# Design review: a nanobody against a bacterial NIL domain-containing protein

The starting design is a 119-residue nanobody that lays its CDR3 along the strands of a bacterial NIL domain-containing protein, while CDR2 and nearby framework residues meet a target helix.

Target: MSATIRKLTMSFPQKLIREPILHNISMKFGVVFNISRANVNDEMGYLELSLEGTDEALDQAIKYLSERGVTITES

Starting design: QVQLVESGGGLVQPGGSLRLSCAASGSLDNLLFIGWYRQAPGEQRESVASMLGSGETYYADSVKGRFTISRDNAKNTVALQMNSLKPEDTAVYYCHALLLQRGTLVQYWGQGTQVTVSS

Predicted structure:
């Protein structure tokens, strides 16, 4: 079971920045995130990041994020 | 501009204890979370313990009851007290922080400190 890297673009309501969604995917599913670009204003957040983990863990993390209201585009 | 420097690693026998320290140079204003990850040889880096900016703490199931994360605001440090160490705790331990800075998210990683649990 080898690690895979997925590159994602995420957009989300600003209120989610204060919720520990990135912390939760790391703690719950064991993925490691690396942020390459971020822009956060009073209404919206935008992230370009990579997630590293097993395919199963990455699937779980992406599902978790989508269920929280994050719009995800895989690059 | 934040730098994270870990210390306190070493060689210890099973059942022993170590205390890791992560010193931050620079401001931790608007800290979203700070914590410890570890990576064993041939394994993926995993989260061990974390503290949110609120002070709320979280632990991986494998370390609950044995490890304690704490923060010393006067020294601008975060510590990991590791008790009842097992060979499977052998890894490089990294300090990691996520901050909201000037409309962006910035993450910082330390260089790592080696913990070896062996007879």
């Amino acid at each position: 079971m080898s690690a895979t890297i997925r590159k994602l673009t995420m957009s989300f309501p600003q209120k989610l920045i204060r919720e520990p969604i990135l912390h939760n995917i790391s703690m719950k599913f064991g993925v490691v995130f690396n942020i390459s670009r971020a822009n956060v204003n009073d209404e919206m957040g935008y992230l370009e990041l990579s997630l590293e983990g097993t395919d199963e863990a990455l699937d779980q993390a992406i599902k978790y994020l989508s269920e929280r209201g994050v719009t995800i585009t895989e690059s | 501009q934040v730098q994270l420097v870990e210390s306190g690693g070493g060689l210890v026998q099973p059942g022993g204890s170590l205390r890791l320290s992560c010193a931050a140079s620079g401001s931790l204003d608007n800290l979203l979370f700070i914590g410890w990850y570890r990576q064993a040889p041939g394994e993926q880096r995993e989260s061990v313990a974390s503290m949110l900016g609120s002070g709320e703490t979280y632990y991986a199931d494998s370390v609950k009851g044995r490890f304690t994360i704490s923060r010393d605001n006067a020294k601008n440090t975060v510590a990991l007290q590791m008790n009842s160490l097992k060979p499977e705790d052998t890894a490089v331990y990294y300090c990691h922080a996520l901050l909201l800075q000037r409309g962006t998210l910035v993450q910082y990683w330390g260089q790592g400190t080696q913990v070896t649990v062996s007879s």

All structures and shifts in binding described here are computed, not measured. Numbering runs sequentially along each chain and follows no antibody scheme.

In the binder's CDR3, Gly103, Thr104 and Gln107 hydrogen-bond to the target backbone, and Leu105 sits among target Ile17, Ile35, Ala38 and Leu47. Binder Phe33, Ser50, Leu52 and Tyr58 surround target His23 on the helix, while binder Phe33, His96, Leu98 and Gln107 meet the target's own Phe33. Each variant is built from and compared with the best design so far, the incumbent, and every change is to the binder.

## 1. Leu100 to Tyr

Consider Leu100 to Tyr, which is predicted to leave binding about the same. This CDR3 leucine rests against target Val40, whereas tyrosine lies against target Ile17 and hydrogen-bonds to Gln14. The trade appears even, and the starting design remains the incumbent.

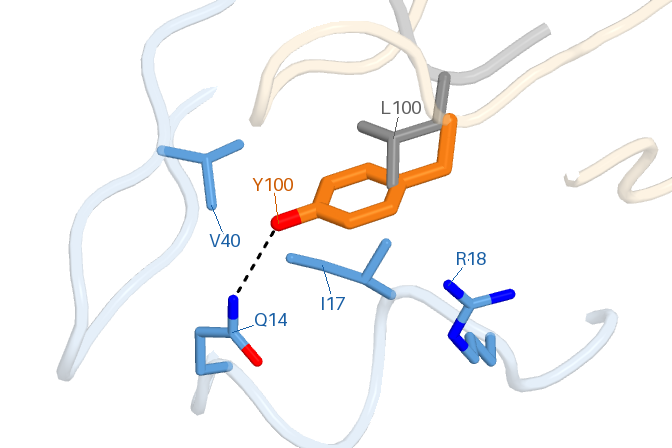
Leu100 to Tyr, with the old side chain gray, the new one orange, and target Gln14, Ile17, Arg18 and Val40 blue. The close-ups each come from a single predicted structure, whose polar contacts are dashed; a bond that most other predictions lack is treated as absent in the text.

## 2. Tyr59 to Val, Leu98 to Ile and Gly103 to Gln

One would expect the variant with Tyr59 to Val, Leu98 to Ile and Gly103 to Gln to bind more weakly than the incumbent. Beforehand, Tyr59 grazes target Met27, Leu98 contacts target Phe33, and Gly103 bonds backbone to backbone with target Val40. The variant cannot be placed reliably on the target, so no single change can be blamed. All are dropped.

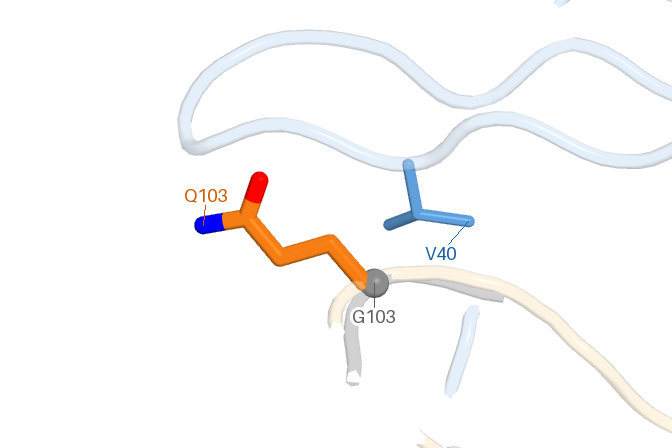
Gly103 to Gln beside target Val40.

## 3. Glu56 to Asp

For Glu56 to Asp, the prediction is a probable wash. Neither side chain at this CDR2 position keeps a lasting contact with the target, which may be why shortening it while keeping its charge matters little. Glu56 stays.

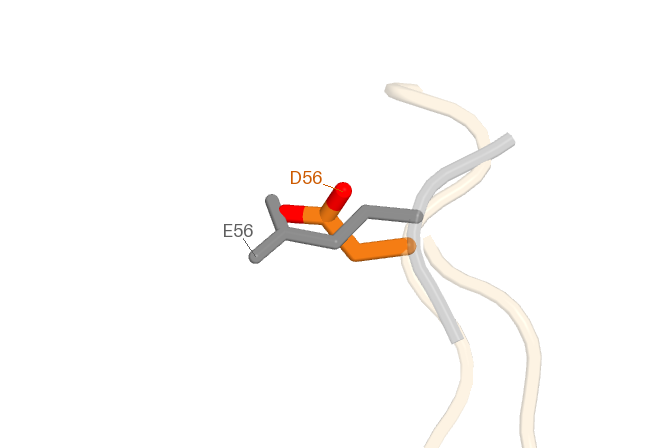
Glu56 to Asp, with no target residue near enough to show.

## 4. Leu100 to Tyr, Gln101 to Arg and Gly103 to Asn

Consider Leu100 to Tyr, Gln101 to Arg and Gly103 to Asn, which together improve predicted binding. Tyr100 again reaches target Gln14 and Ile17, this time keeping Val40 as well. Asn103 preserves glycine's backbone bond to target Val40 and also nestles against that residue. Position 101 stays free of the target, while Leu32 in CDR1 gains contact with target Ile17.

Fuller coverage of these hydrophobic residues may explain the gain, though no one change can be credited, and Tyr100 alone is neutral. This variant becomes the incumbent.

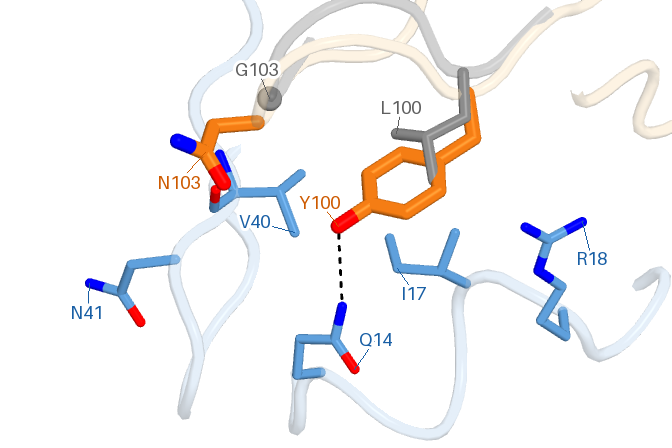
Gly103 to Asn and Leu100 to Tyr near target Gln14, Ile17, Arg18, Val40 and Asn41.

## 5. Val106 to Leu

One would expect the Val106 to Leu variant to bind more tightly than the incumbent. Neither residue at this CDR3 position steadily touches the target, and binder Leu32 loses its close fit with target Ile17, so the contacts do not explain the gain. Leu106 is carried forward.

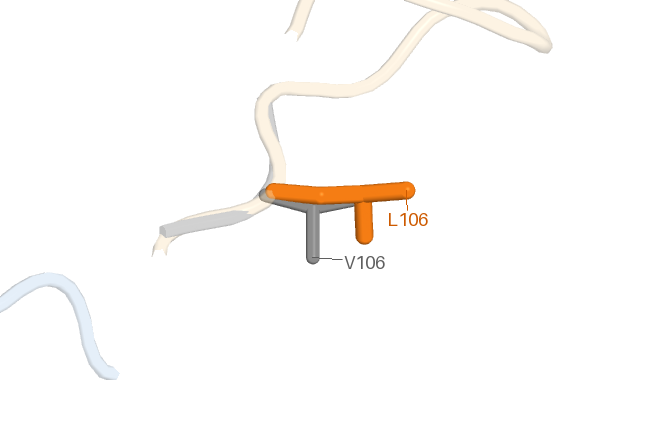
Val106 to Leu, with no target residue within drawing range.

## 6. Ser50 to Phe

For Ser50 to Phe, the prediction is a large impairment. The small CDR2 serine hydrogen-bonds to target His23. Phenylalanine presses against target His23 and Met27 but cannot make that bond, and binder Leu52 loses target His23 while Leu98 loses target Phe33. The ring probably crowds a site suited to a small polar group. Ser50 stays.

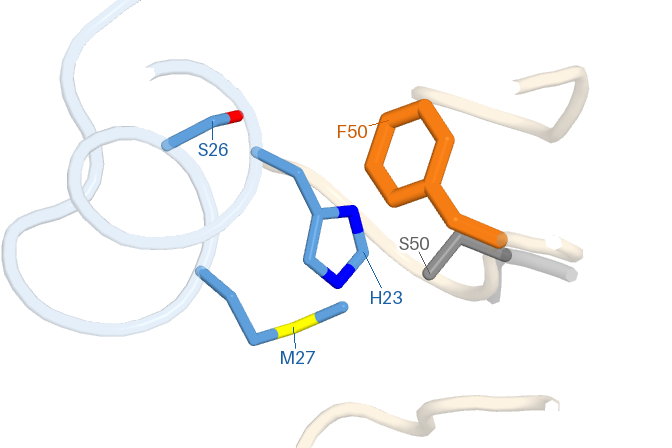
Ser50 to Phe beside target His23, Ser26 and Met27.

## 7. Leu32 to Ser, Tyr59 to Phe and Leu105 to Ile

Consider Leu32 to Ser, Tyr59 to Phe and Leu105 to Ile, which together worsen predicted binding. Position 32 gives up a faint contact with target Ile17 and Arg18, and position 59 still only skims target Met27. Leu105 fits among target Ile17, Ile35 and Leu47, whereas isoleucine meets Val40 instead. Binder Tyr100 also loses target Gln14 and Val40, bonding to the backbone of Ile17.

Leaving that hydrophobic cluster is a plausible cause, but the change at 105 is not isolated. The incumbent stands.

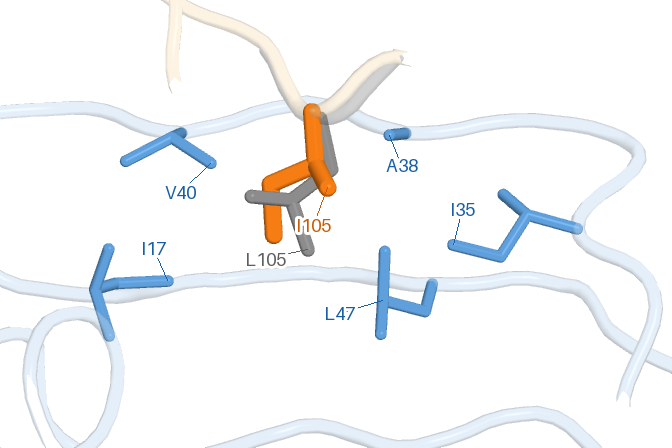
Leu105 to Ile among target Ile17, Ile35, Ala38, Val40 and Leu47.

## 8. Leu32 to Ile, Tyr58 to Phe and Tyr100 to Phe

One would expect the variant with Leu32 to Ile, Tyr58 to Phe and Tyr100 to Phe to bind far more weakly. Ile32 lacks even leucine's light contact with target Ile17 and Arg18. Phe58 keeps target His23 and adds Met27. Phe100 still covers target Ile17 and Val40 but has no hydroxyl to offer Gln14. That lost bond may contribute, although this variant cannot separate the changes. None is kept.

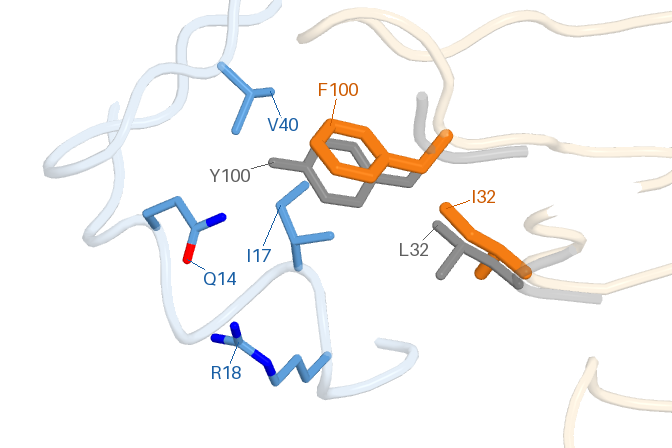
Tyr100 to Phe and Leu32 to Ile near target Gln14, Ile17, Arg18 and Val40.

## 9. Asn30 to Gly

For Asn30 to Gly, the prediction is a probable improvement. This CDR1 asparagine only brushes target Arg18, and glycine makes no lasting contact. Elsewhere, binder Tyr58 gains target Met27. Glycine's backbone freedom may let the loop settle more comfortably, but the local contacts offer little explanation. Gly30 joins the incumbent.

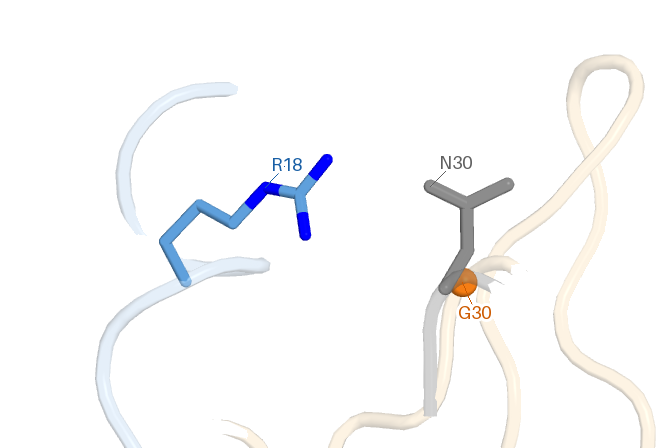
Asn30 to Gly near target Arg18.

## 10. Gln107 to Ile

Consider Gln107 to Ile, which sharply worsens predicted binding. The CDR3 glutamine lies against target Phe33 and hydrogen-bonds to the backbone of target Phe33 and Ile35. An amide can both donate and accept hydrogen bonds, which suits an exposed strand edge, and isoleucine's side chain can do neither. That loss is the likely cause, though the variant yields no dependable placement to inspect. Gln107 stays.

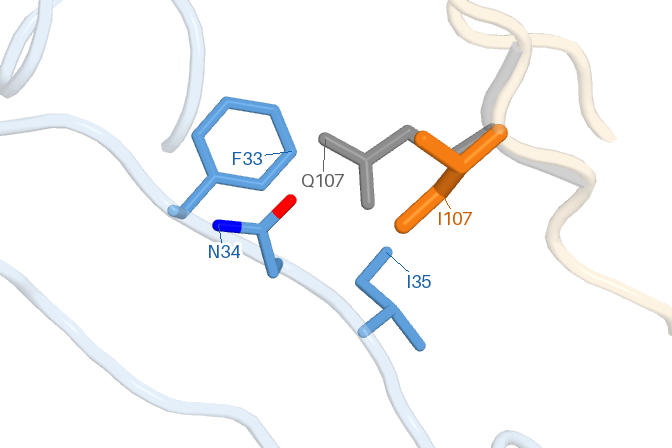
Gln107 to Ile, overlaid on the incumbent's pose, beside target Phe33, Asn34 and Ile35.

## 11. Tyr100 to Val

One would expect the Tyr100 to Val variant to bind more weakly. Valine keeps target Ile17 but loses Gln14 and Val40, and binder Asn103 no longer nestles against target Val40. Since leucine matches tyrosine in the starting design, valine's short reach is a likelier explanation than the missing hydroxyl alone. Tyr100 stays.

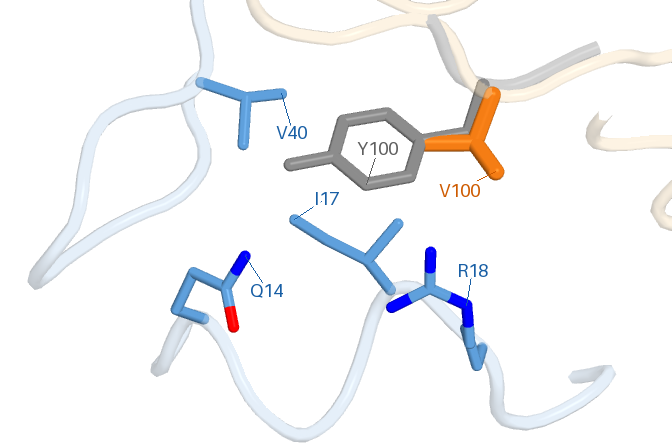
Tyr100 to Val near target Gln14, Ile17, Arg18 and Val40.

## 12. Leu52 to Ile

For Leu52 to Ile, the prediction is a severe impairment. The CDR2 leucine spans target Pro20 and His23, whereas isoleucine reaches only His23. Branching closer to the backbone seems to spoil the fit despite similar hydrophobicity, and a new bond from binder Ser47 to the backbone of target Ser26 evidently does not compensate. Leu52 stays.

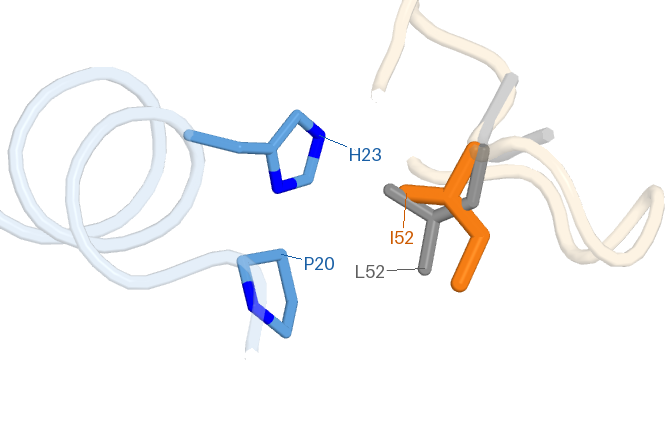
Leu52 to Ile beside target Pro20 and His23.

## 13. Ser50 to Tyr

Consider Ser50 to Tyr, which greatly worsens predicted binding. The variant's position on the target is too uncertain to assign contacts. Tyrosine has a hydroxyl, but carries it much farther out than the serine that bonds to target His23. Together with the phenylalanine result, this suggests there is too little room for a ring. The incumbent is unchanged.

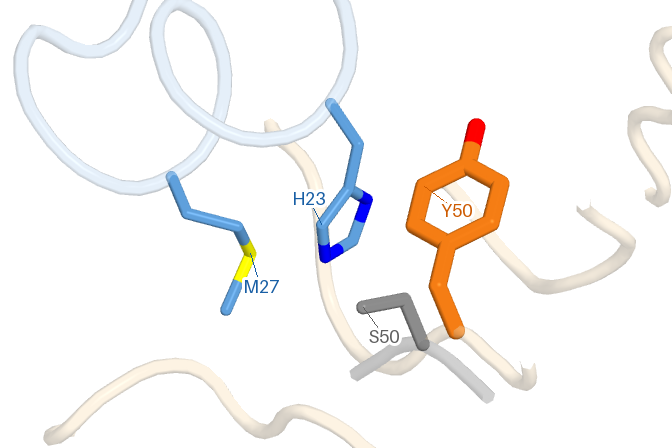
Ser50 to Tyr beside target His23 and Met27.

## 14. Leu32 to Ile

One would expect the variant with only Leu32 to Ile to bind far more weakly. In the current incumbent, Leu32 sits against target Ile17, which isoleucine merely grazes, so side-chain shape again seems to matter. The same change could account for much of the loss in variant 8, though that design still has Asn30. Leu32 stays.

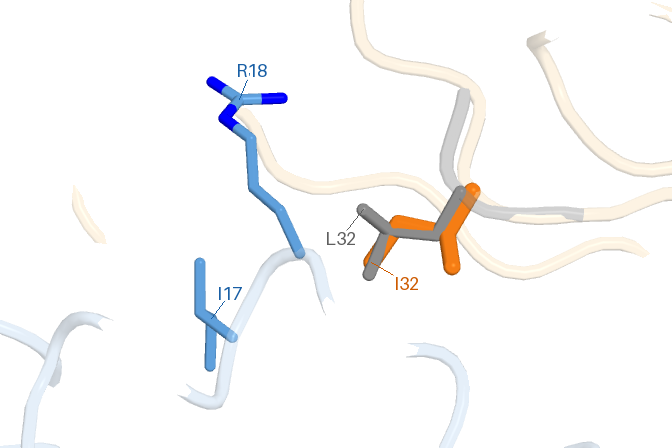
Leu32 to Ile near target Ile17 and Arg18.

## 15. Tyr100 to Arg

For Tyr100 to Arg, the prediction is a large impairment. Arginine touches target Val40 and bonds to its backbone, but abandons target Gln14 and Ile17. Binder Leu105 also loses target Ile17, and binder Trp109 loses its bond to target Asn34, though some new contacts form elsewhere. A flexible, charged side chain is probably a poor cover for this hydrophobic patch. Tyr100 stays.

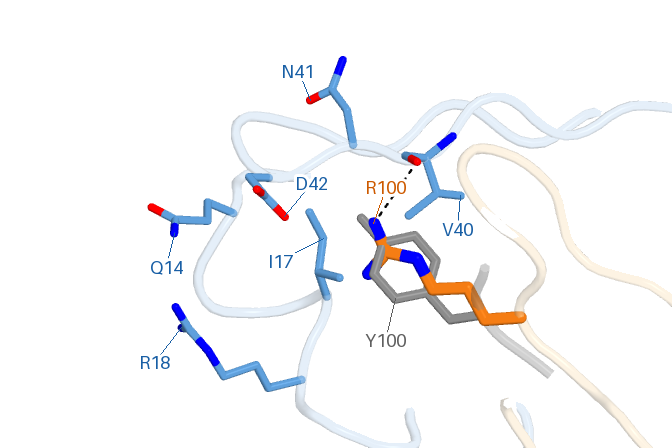
Tyr100 to Arg near target Gln14, Ile17, Arg18, Val40, Asn41 and Asp42.

## 16. Leu98 to Arg

Consider Leu98 to Arg, which is predicted to worsen binding greatly. The CDR3 leucine lies against target Leu22 and Phe33, and no trustworthy arrangement emerges with arginine. Burying a long, charged side chain against these nonpolar residues is probably costly. Leu98 stays.

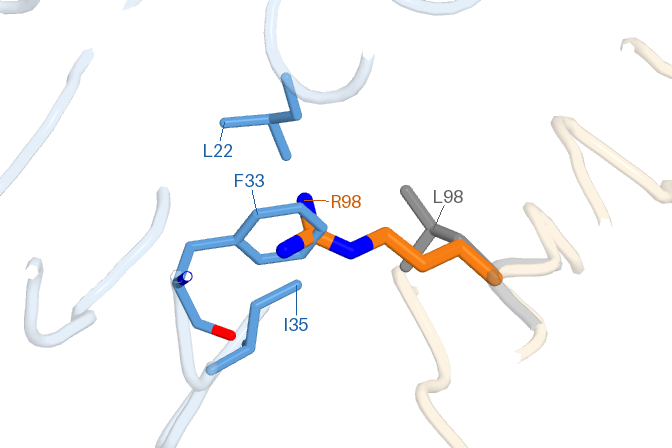
Leu98 to Arg, overlaid on the incumbent's pose, near target Leu22, Phe33 and Ile35.

## The final design

The best design overall is variant 9, which carries Asn30 to Gly, Leu100 to Tyr, Gln101 to Arg, Gly103 to Asn and Val106 to Leu. It is predicted to bind far better than the starting design, and its interface is modelled with moderate confidence.

Final design: QVQLVESGGGLVQPGGSLRLSCAASGSLDGLLFIGWYRQAPGEQRESVASMLGSGETYYADSVKGRFTISRDNAKNTVALQMNSLKPEDTAVYYCHALLYRRNTLLQYWGQGTQVTVSS

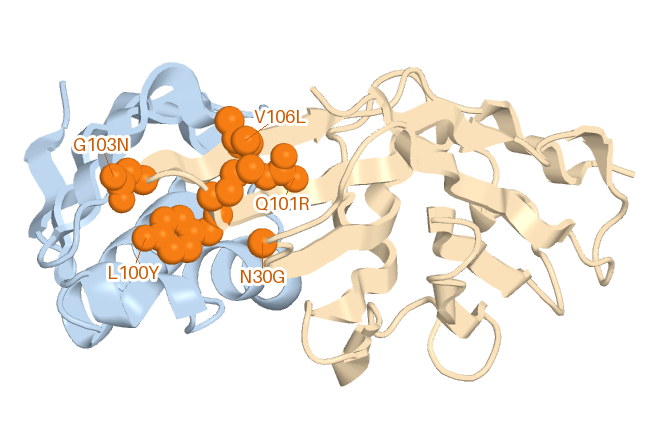
The final complex, with the target pale blue, the binder pale orange, and side chains that differ from the start as orange spheres.

## What this target wants

Along the target's strands, the predictions favor backbone hydrogen bonds flanked by hydrophobic side chains. Binder Gln107 supplies an amide for the backbone of target Phe33 and Ile35, and Leu98 covers target Leu22 and Phe33. Position 100 suits a large, uncharged residue that reaches target Ile17 or Val40. Binder Asn103 and Leu105 also fit here, though the evidence for both comes from combined changes.

At the helices, the predictions favor a small hydrogen-bonding residue at binder position 50 for target His23, leucine at 52 for target Pro20 and His23, and leucine at 32 for target Ile17. They also favor binder Gly30 and Leu106, so positions without direct contacts deserve attention. They disfavor aromatic rings at 50, isoleucine at 32, 52 or 107, valine at 100, and arginine at 98 or 100.